# Designing a minibinder against a VOC domain-containing protein

A tyrosine on one of the target's strands is the landmark of this site, with residues from both a strand and a helix of the starting binder gathered around its ring. The target is a VOC domain-containing protein from the Bacteroidota/Chlorobiota group, and the binder is a 90-residue miniprotein. All structures and binding effects described here are computed rather than measured, so they may be mistaken.

Target sequence: MTLASTVLLTDQIQRLADFYAALLQKAPTWYRDDYAAFDTPGSTLALFTVAGHDEYIRQGAAVGGENRSMKIEFEVSDIRTTYERLREHEEPYDWVRSPPADMPWDTRIVVLRYPDDHLVELYEPLGDQGQ

Starting binder: NKEVMKRAAAIVLQLVKFGFKLKSFKKEGDTITATLEYKGNKATIRVAENSVDPEPENKEMERMIMSAFQQGMDMLSRGDTSGLEFLKKQ

Computed backbone of the complex, before any changes:
């Protein structure tokens, strides 16, 4: 069994697509205007409108903007540069943990929430502190 | 480009597994256009750098093509190119 994809259900697909395109520094592949897929190593990160999803599955099966029980983590090579780039966003993110901070498990992290309330963690492995 | 070709091929592979018949697979500039048939009806799928645009003749085909897109993208994200050899002969 393989985790093939994570699908984020949203009422704000363009805002979410723009965020992940900027974060991942790559364009998604659009299937029509209601599904967007980002290639990631080993799996797909995908965005799907609630309306498009529920047409297939069941009306009322999904609700956009209620992702507060979810966190997605991305490993980055230079968290300070990535953090400063993301701070330039016109609408400020909800920075749950900033500026970059060292964790007891040898990572340096920031955490934000945007736009559908799920947490996004960016972390840099610290190795032997010679980073 | 190779990614557009792989994407188109992966989608077509899934549709053939669903019982579609491939009628044509053409590269025209930066776009791959595939034409398929299912139960006497036709569908056209255009694959470009950042988009996949289906033109099915009915709702059943539309649902099958979206499923093929999702499964094709998942296949490629795993690095699975098994079954794509047939397109090197196209």
């Amino acid at each position: 069994m393989t985790l093939a994809s994570t699908v984020l259900l949203t009422d704000q697909i363009q805002r979410l697509a723009d965020f992940y395109a900027a974060l991942l520094q790559k364009a998604p592949t659009w299937y029509r205007d209601d599904y967007a897929a980002f290639d990631t190593p080993g799996s797909t990160l995908a965005l799907f409108t609630v309306a498009g999803h529920d047409e297939y599955i069941r009306q009322g099966a999904a609700v956009g903007g209620e992702n507060r029980s979810m966190k997605i983590e991305f490993e980055v090579s230079d968290i300070r540069t990535t953090y400063e780039r993301l701070r330039e966003h016109e609408e400020p993110y909800d920075w749950v943990r900033s500026p970059p901070a060292d964790m007891p498990w040898d990572t340096r992290i920031v955490v934000l929430r945007y736009p559908d309330d799920h947490l996004v963690e960016l972390y840099e492995p610290l190795g032997d502190q010679g980073q | 480009n190779k990614e557009v070709m792989k994407r188109a091929a992966a989608i077509v592979l899934q549709l053939v597994k669903f019982g579609f018949k491939l009628k044509s697979f053409k590269k025209e500039g930066d776009t791959i256009t595939a034409t398929l048939e299912y139960k006497g009806n036709k569908a056209t799928i255009r694959v470009a750098e950042n988009s996949v645009d289906p033109e099915p003749e009915n709702k059943e085909m539309e649902r099958m093509i979206m499923s093929a897109f999702q499964q094709g993208m998942d296949m490629l994200s795993r690095g699975d190119t098994s079954g794509l050899e047939f397109l090197k002969k196209q």

In the starting model, binder Asn50 and Val52 form backbone hydrogen bonds along the target strand that carries the landmark, Tyr31. The binder's second helix lies across that ring and its neighbours. Each variant is made from the best design so far, called the template, and compared with it. All substitutions are in the binder.

## 1. p.Arg7Ser and p.Glu62Trp

This pair is predicted to impair binding. Arg7, in the first helix, hydrogen-bonds to target Thr29 and rests against it, whereas the short serine makes no lasting contact. In the second helix, Trp62 lies against target Arg32 but cannot replace the glutamate's salt bridge. Either loss could outweigh a new contact between binder Met73 and target Ala37.

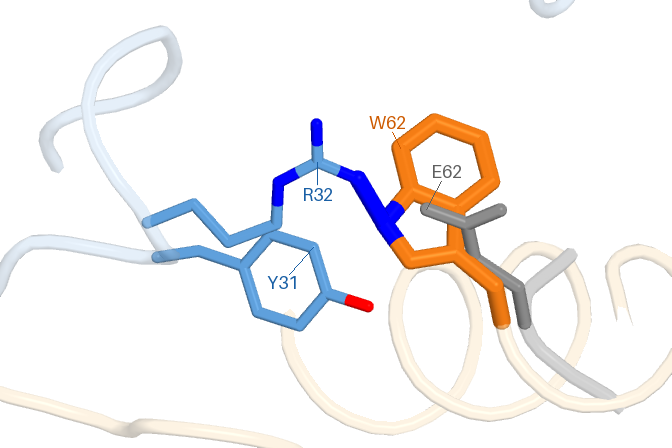
The p.Glu62Trp substitution beside target Tyr31 and Arg32, with the old side chain gray, the new one orange and target residues blue. The close-ups each come from a single predicted structure, whose polar contacts are dashed; the text counts only contacts that most of the models share.

## 2. p.Lys59Pro and p.Phe69Gly

The variant ranks far lower, and no reliable complex can be modelled. In the template, Lys59 forms a salt bridge with target Glu55, and Phe69 sits against target Thr29, Tyr31, Tyr35 and Ala37. Glycine would leave that patch uncovered and proline removes the charge. Both also tend to destabilize helices, so the second helix itself may suffer.

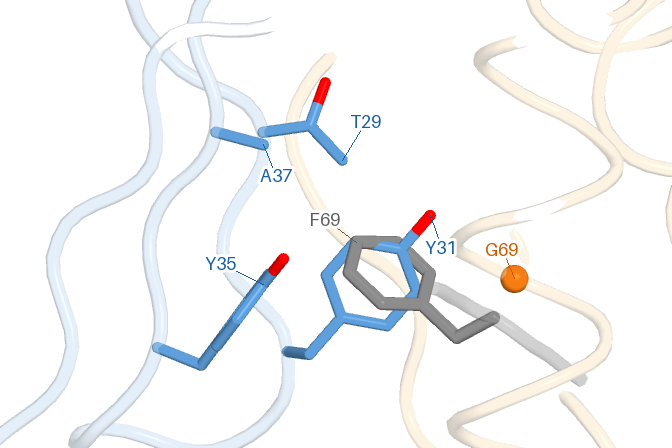
The p.Phe69Gly substitution with target Thr29, Tyr31, Tyr35 and Ala37.

## 3. p.Phe69Gln and p.Ser77Arg

Together these make a much poorer predicted binder, with no dependable placement on the target. Glutamine puts a polar amide where the phenyl ring covered a largely nonpolar patch. Ser77, further along the helix, lies against target Ser43 and shares a backbone hydrogen bond with target Gly42, so arginine may be too bulky there. The two effects cannot be separated.

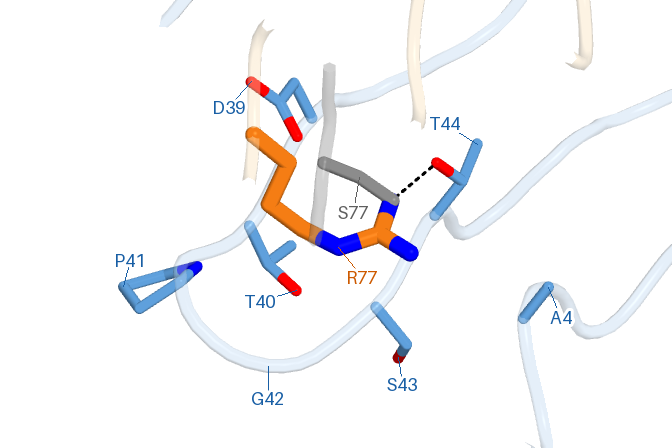
The p.Ser77Arg substitution with target Ala4 and the stretch from Asp39 to Thr44.

## 4. p.Asp74Asn

This variant is predicted to bind more tightly and becomes the template. Asn74, in the second helix, keeps the aspartate's contact with target Ala4 and adds a hydrogen bond to target Thr44. Binder Ser77 also gains one to target Asp39. The amide can donate hydrogen bonds, which a carboxylate cannot, and shedding a negative charge in the vicinity of target Asp39 may help too.

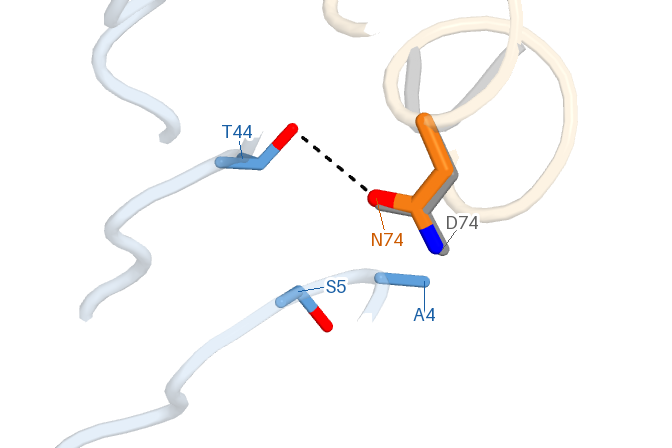
The p.Asp74Asn substitution with target Ala4, Ser5 and Thr44.

## 5. p.Asn50Gln and p.Phe69Leu

The combination ranks lower. Gln50, in a loop, keeps the backbone bond to target Trp30 and also touches target Ala27. Leu69 still meets target Tyr31 and Tyr35 but no longer reaches Thr29 or Ala37. Backbone-mediated bonds from binder Val52 to target Arg32 and from binder Met66 to target Tyr31 also disappear. Leucine seems too small for the patch, though it is not tested alone.

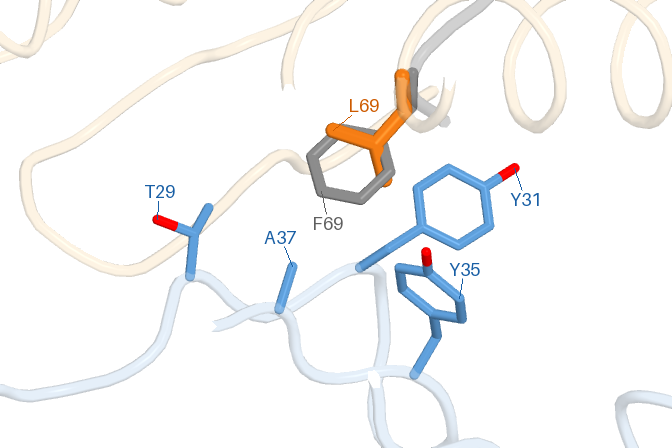
The p.Phe69Leu substitution with target Thr29, Tyr31, Tyr35 and Ala37.

## 6. p.Asn50His

The substitution is predicted to be harmless but no help, so the template stays. Histidine preserves the bond to target Trp30, which uses only backbone atoms, and adds a contact with target Ala27. Gln50 makes the same contacts, which points to Leu69 as the likelier cause of the previous decline.

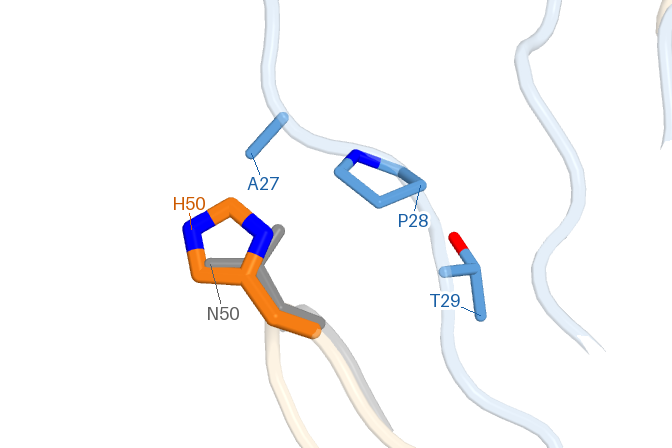
The p.Asn50His substitution with target Ala27, Pro28 and Thr29.

## 7. p.Asp53Glu

Predicted binding is essentially unchanged, and the substitution is not kept. Position 53 lies in the strand that pairs with the target, yet either acid only grazes target Arg32. The extra methylene produces no new salt bridge.

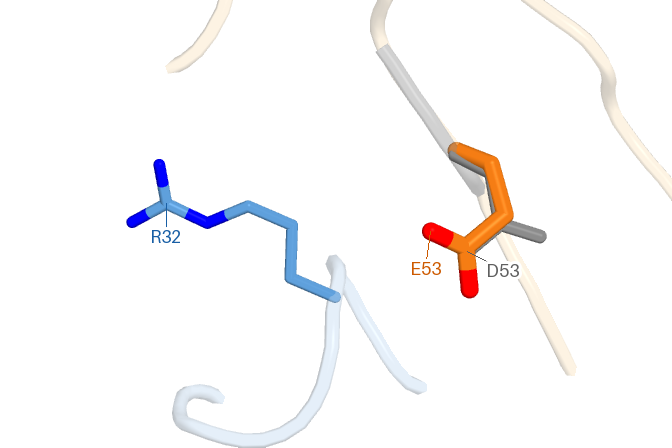
The p.Asp53Glu substitution near target Arg32.

## 8. p.Arg63Tyr and p.Met66Phe

This variant ranks level with the template and is set aside. Tyr63 leans on target Tyr56, as the arginine does. Phe66 keeps the methionine's backbone bond to target Tyr31 and its packing against target Tyr31, Tyr35 and Phe48, and it also reaches Tyr56, which Met66 does not in this template. A ring seems to fit this aromatic cluster, but the pair brings no net gain.

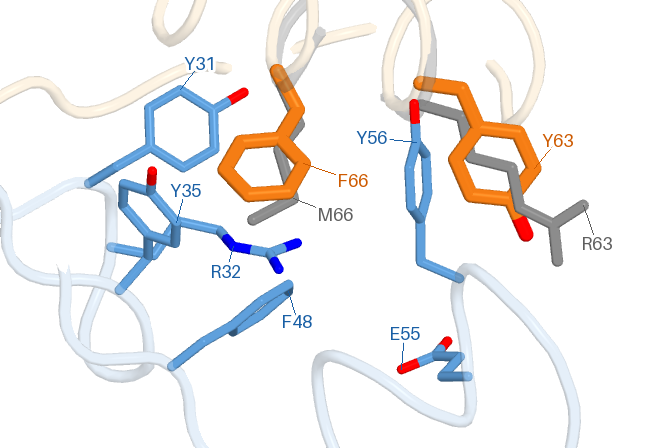
The p.Arg63Tyr and p.Met66Phe substitutions with target Tyr31, Arg32, Tyr35, Phe48, Glu55 and Tyr56.

## 9. p.Arg7Lys and p.Asp53Glu

These substitutions are predicted to improve binding, and both enter the template. Like arginine, Lys7 hydrogen-bonds to target Thr29 and lies against it, while Glu53 still only skims target Arg32. Binder Met73 now settles against target Thr29 and Ala37. Since p.Asp53Glu alone makes no difference, lysine is the likelier contributor, perhaps because its slimmer tip leaves room for Met73.

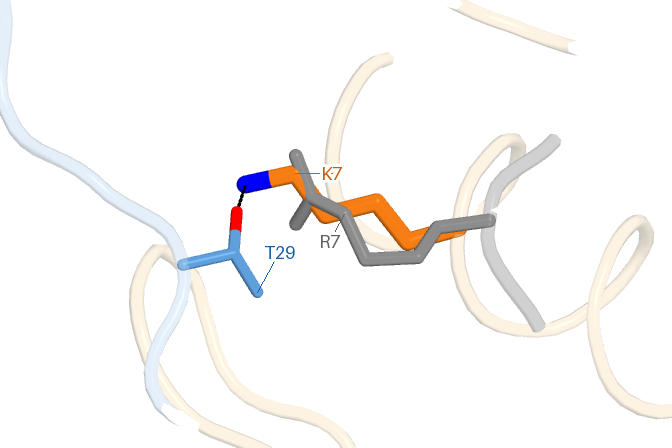
The p.Arg7Lys substitution beside target Thr29.

## 10. p.Pro54Leu and p.Phe69Tyr

The pair is predicted to be very harmful, and no trustworthy binding mode emerges. In the template, Pro54 on the pairing strand fits against target Tyr31 and Arg32, and leucine changes both its shape and its backbone constraint. Tyr69 keeps the ring but adds a hydroxyl that may lack room or a partner near target Ala37. Either could be responsible.

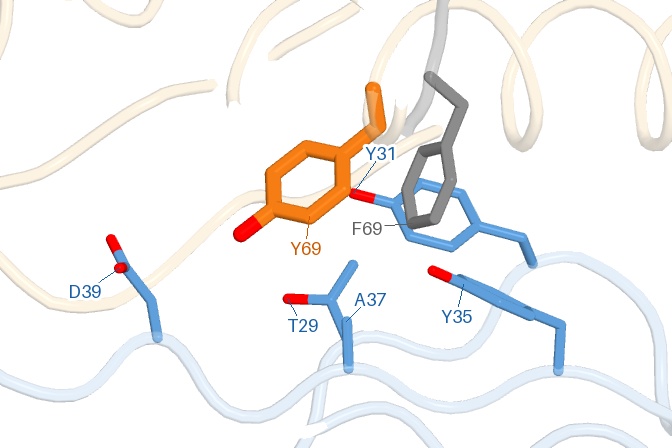
The p.Phe69Tyr substitution with target Thr29, Tyr31, Tyr35, Ala37 and Asp39.

## 11. p.Ser51Pro and p.Asn74His

The result is predicted to bind far more weakly. Ser51 hardly meets the target, whereas Pro51 presses on target Trp30. Its neighbour Asn50 loses the backbone pairing with target Trp30, instead packing on it and making other bonds to the backbone of target Pro28 and Trp30. Proline, being rigid and lacking an amide hydrogen, plausibly distorts the strand.

His74 stays against target Ala4 but trades the bond to target Thr44 for one to the Ala4 backbone. Binder Ser77 loses its bond to target Asp39, so this end may contribute as well.

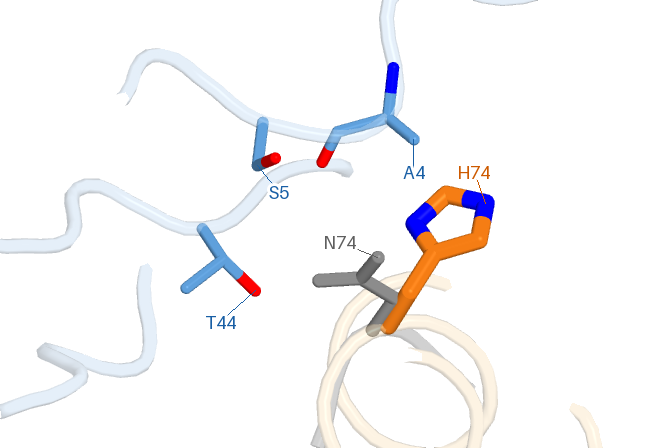
The p.Asn74His substitution with target Ala4, Ser5 and Thr44.

## 12. p.Arg63Lys

The ranking hardly moves, and Arg63 stays. Lysine rests on target Tyr56 just as arginine does, suggesting that this contact does not need the guanidinium group.

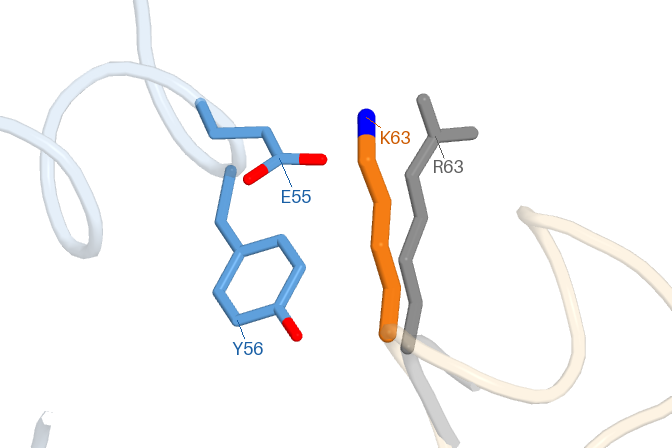
The p.Arg63Lys substitution with target Glu55 and Tyr56.

## 13. p.Val52Leu and p.Met73His

This is a much poorer predicted binder. Leu52 keeps the backbone bonds to target Trp30 and Arg32 and the contact with Tyr31. His73 still touches target Thr29 and Ala37 and adds a hydrogen bond to Asp39. Binder Phe69 gains contact with target Trp30, but binder Lys7 stops packing on target Thr29 and binder Met66 loses its backbone bond to target Tyr31.

These shifts do not readily explain so large a drop. Leucine may crowd the interface, or a rigid, polar imidazole may fit less well than methionine.

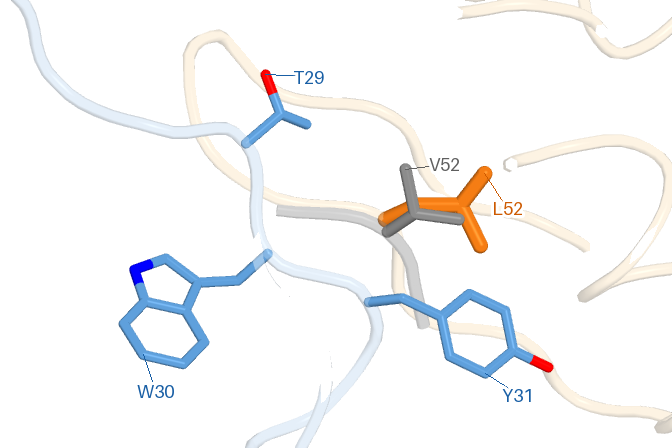
The p.Val52Leu substitution with target Thr29, Trp30 and Tyr31.

## 14. p.Pro56Lys and p.Leu76Ala

The variant is predicted to bind more weakly, for reasons the contacts do not reveal. Neither residue at loop position 56 holds on to the target, and both leucine and alanine at 76 merely brush target Asp39. Binder Met73 even gains a backbone bond to target Thr44. A floppier loop or looser packing within the binder is a possible cause.

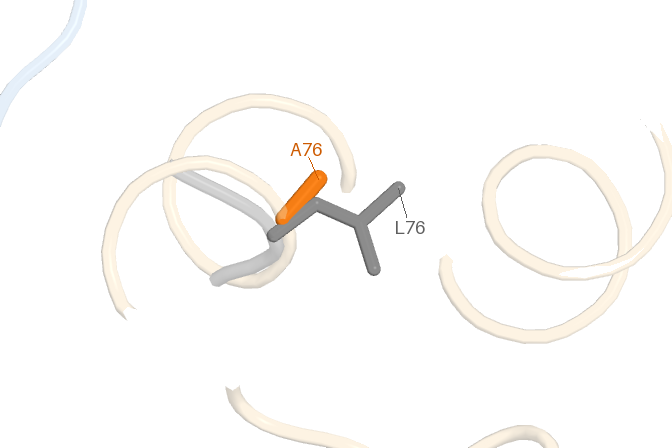
The p.Leu76Ala substitution, with no target residue close enough to be drawn.

## 15. p.Asn50His and p.Arg78His

The pair is predicted to be neutral and is not carried forward. His50 again touches target Ala27 and keeps the backbone bond to Trp30. Arg78 scarcely reaches target Gly42, while His78 lies against it and bonds to its backbone. Meanwhile, binder Asn74 and Ser77 lose hydrogen bonds to target Thr44, and Ser77 loses the one to target Asp39. Either gains offset losses, or those bonds matter little individually.

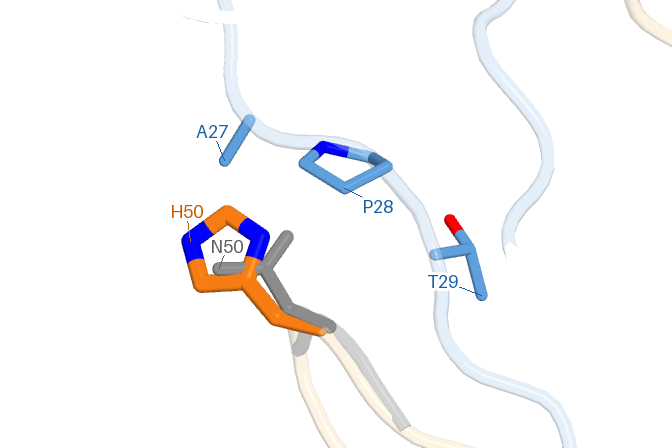
The p.Asn50His substitution with target Ala27, Pro28 and Thr29.

## 16. p.Met66Phe and p.Leu76Ile

This variant ranks higher and becomes the template. Phe66 retains the methionine's contacts with target Tyr31, Tyr35 and Phe48 and extends to Tyr56. Ile76 packs against target Asp39, which leucine only brushes. Both plausibly improve the fit, but neither can take the credit alone, particularly as Phe66 brings no gain alongside Tyr63 in variant 8.

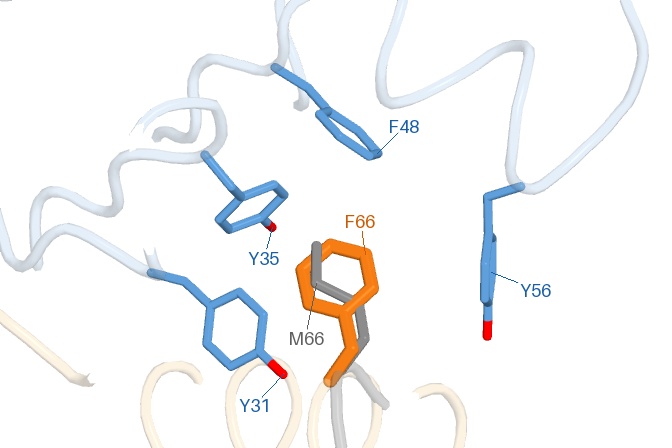
The p.Met66Phe substitution with target Tyr31, Tyr35, Phe48 and Tyr56.

## 17. p.Phe20Ala and p.Arg63Leu

Together these leave predicted binding about the same, and the template is retained. Loop position 20 has no persistent target contact with either side chain. Leu63 takes over the contact with target Tyr56, suggesting that positive charge is unnecessary there. Binder Ser77 loses a bond to the backbone of target Ser43 without evident cost.

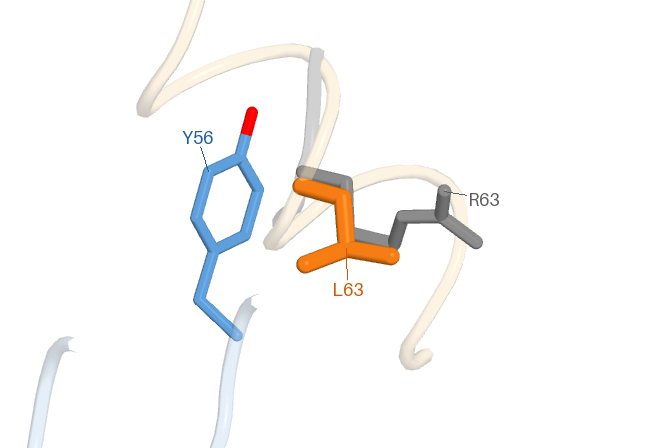
The p.Arg63Leu substitution beside target Tyr56.

## 18. p.Asn50His and p.Ser82Arg

The variant ranks alongside the template and does not replace it. His50 once more adds contact with target Ala27 while preserving the backbone bond to Trp30. Position 82, in the third helix, does not engage the target as either serine or arginine.

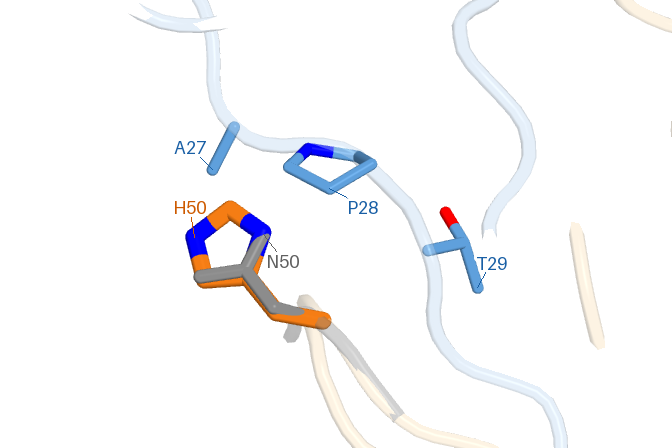
The p.Asn50His substitution with target Ala27, Pro28 and Thr29.

## The best design

Variant 16 is the best overall, carrying p.Arg7Lys, p.Asp53Glu, p.Met66Phe, p.Asp74Asn and p.Leu76Ile. It ranks far higher than the starting binder, and its interface is modelled with confidence.

Final binder: NKEVMKKAAAIVLQLVKFGFKLKSFKKEGDTITATLEYKGNKATIRVAENSVEPEPENKEMERMIFSAFQQGMNMISRGDTSGLEFLKKQ

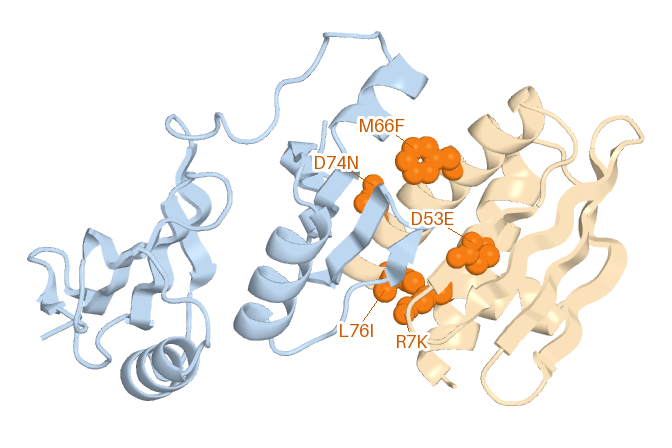
The final complex, with the target pale blue, the binder pale orange and side chains that differ from the start shown as orange spheres.

## What the target wants from a binder

The predictions favor an undistorted binder strand whose backbone at Asn50 and Val52 pairs with target Trp30 and Arg32. Around target Tyr31, they favor close hydrophobic packing from binder Val52, Pro54, Ile65, Phe66 and Phe69, with methionine also workable at 66. Phe69 appears especially important: every variant replacing it ranks lower, although each carries a second substitution.

Beside this core, the predictions favor a long hydrogen-bond donor at binder position 7 and a flexible, nonpolar Met73 against target Thr29 and Ala37. Toward the target's Asp39 to Thr44 stretch, they favor neutral Asn74 over aspartate, a sizeable aliphatic residue at 76 and a small, polar Ser77. Binder Glu62 supplies a salt bridge to target Arg32 that is probably worth keeping. Position 63 accepts varied side chains against target Tyr56, and positions 50 and 53 tolerate the modest changes tested alone.

The predictions argue against proline at binder position 51 or 59, smaller or more polar residues at 69, and added bulk at 52, 54 or 77, though all these warnings come from paired substitutions. They favor preserving the strand pairing and aromatic core over adding contacts at the rim, which often brings no gain.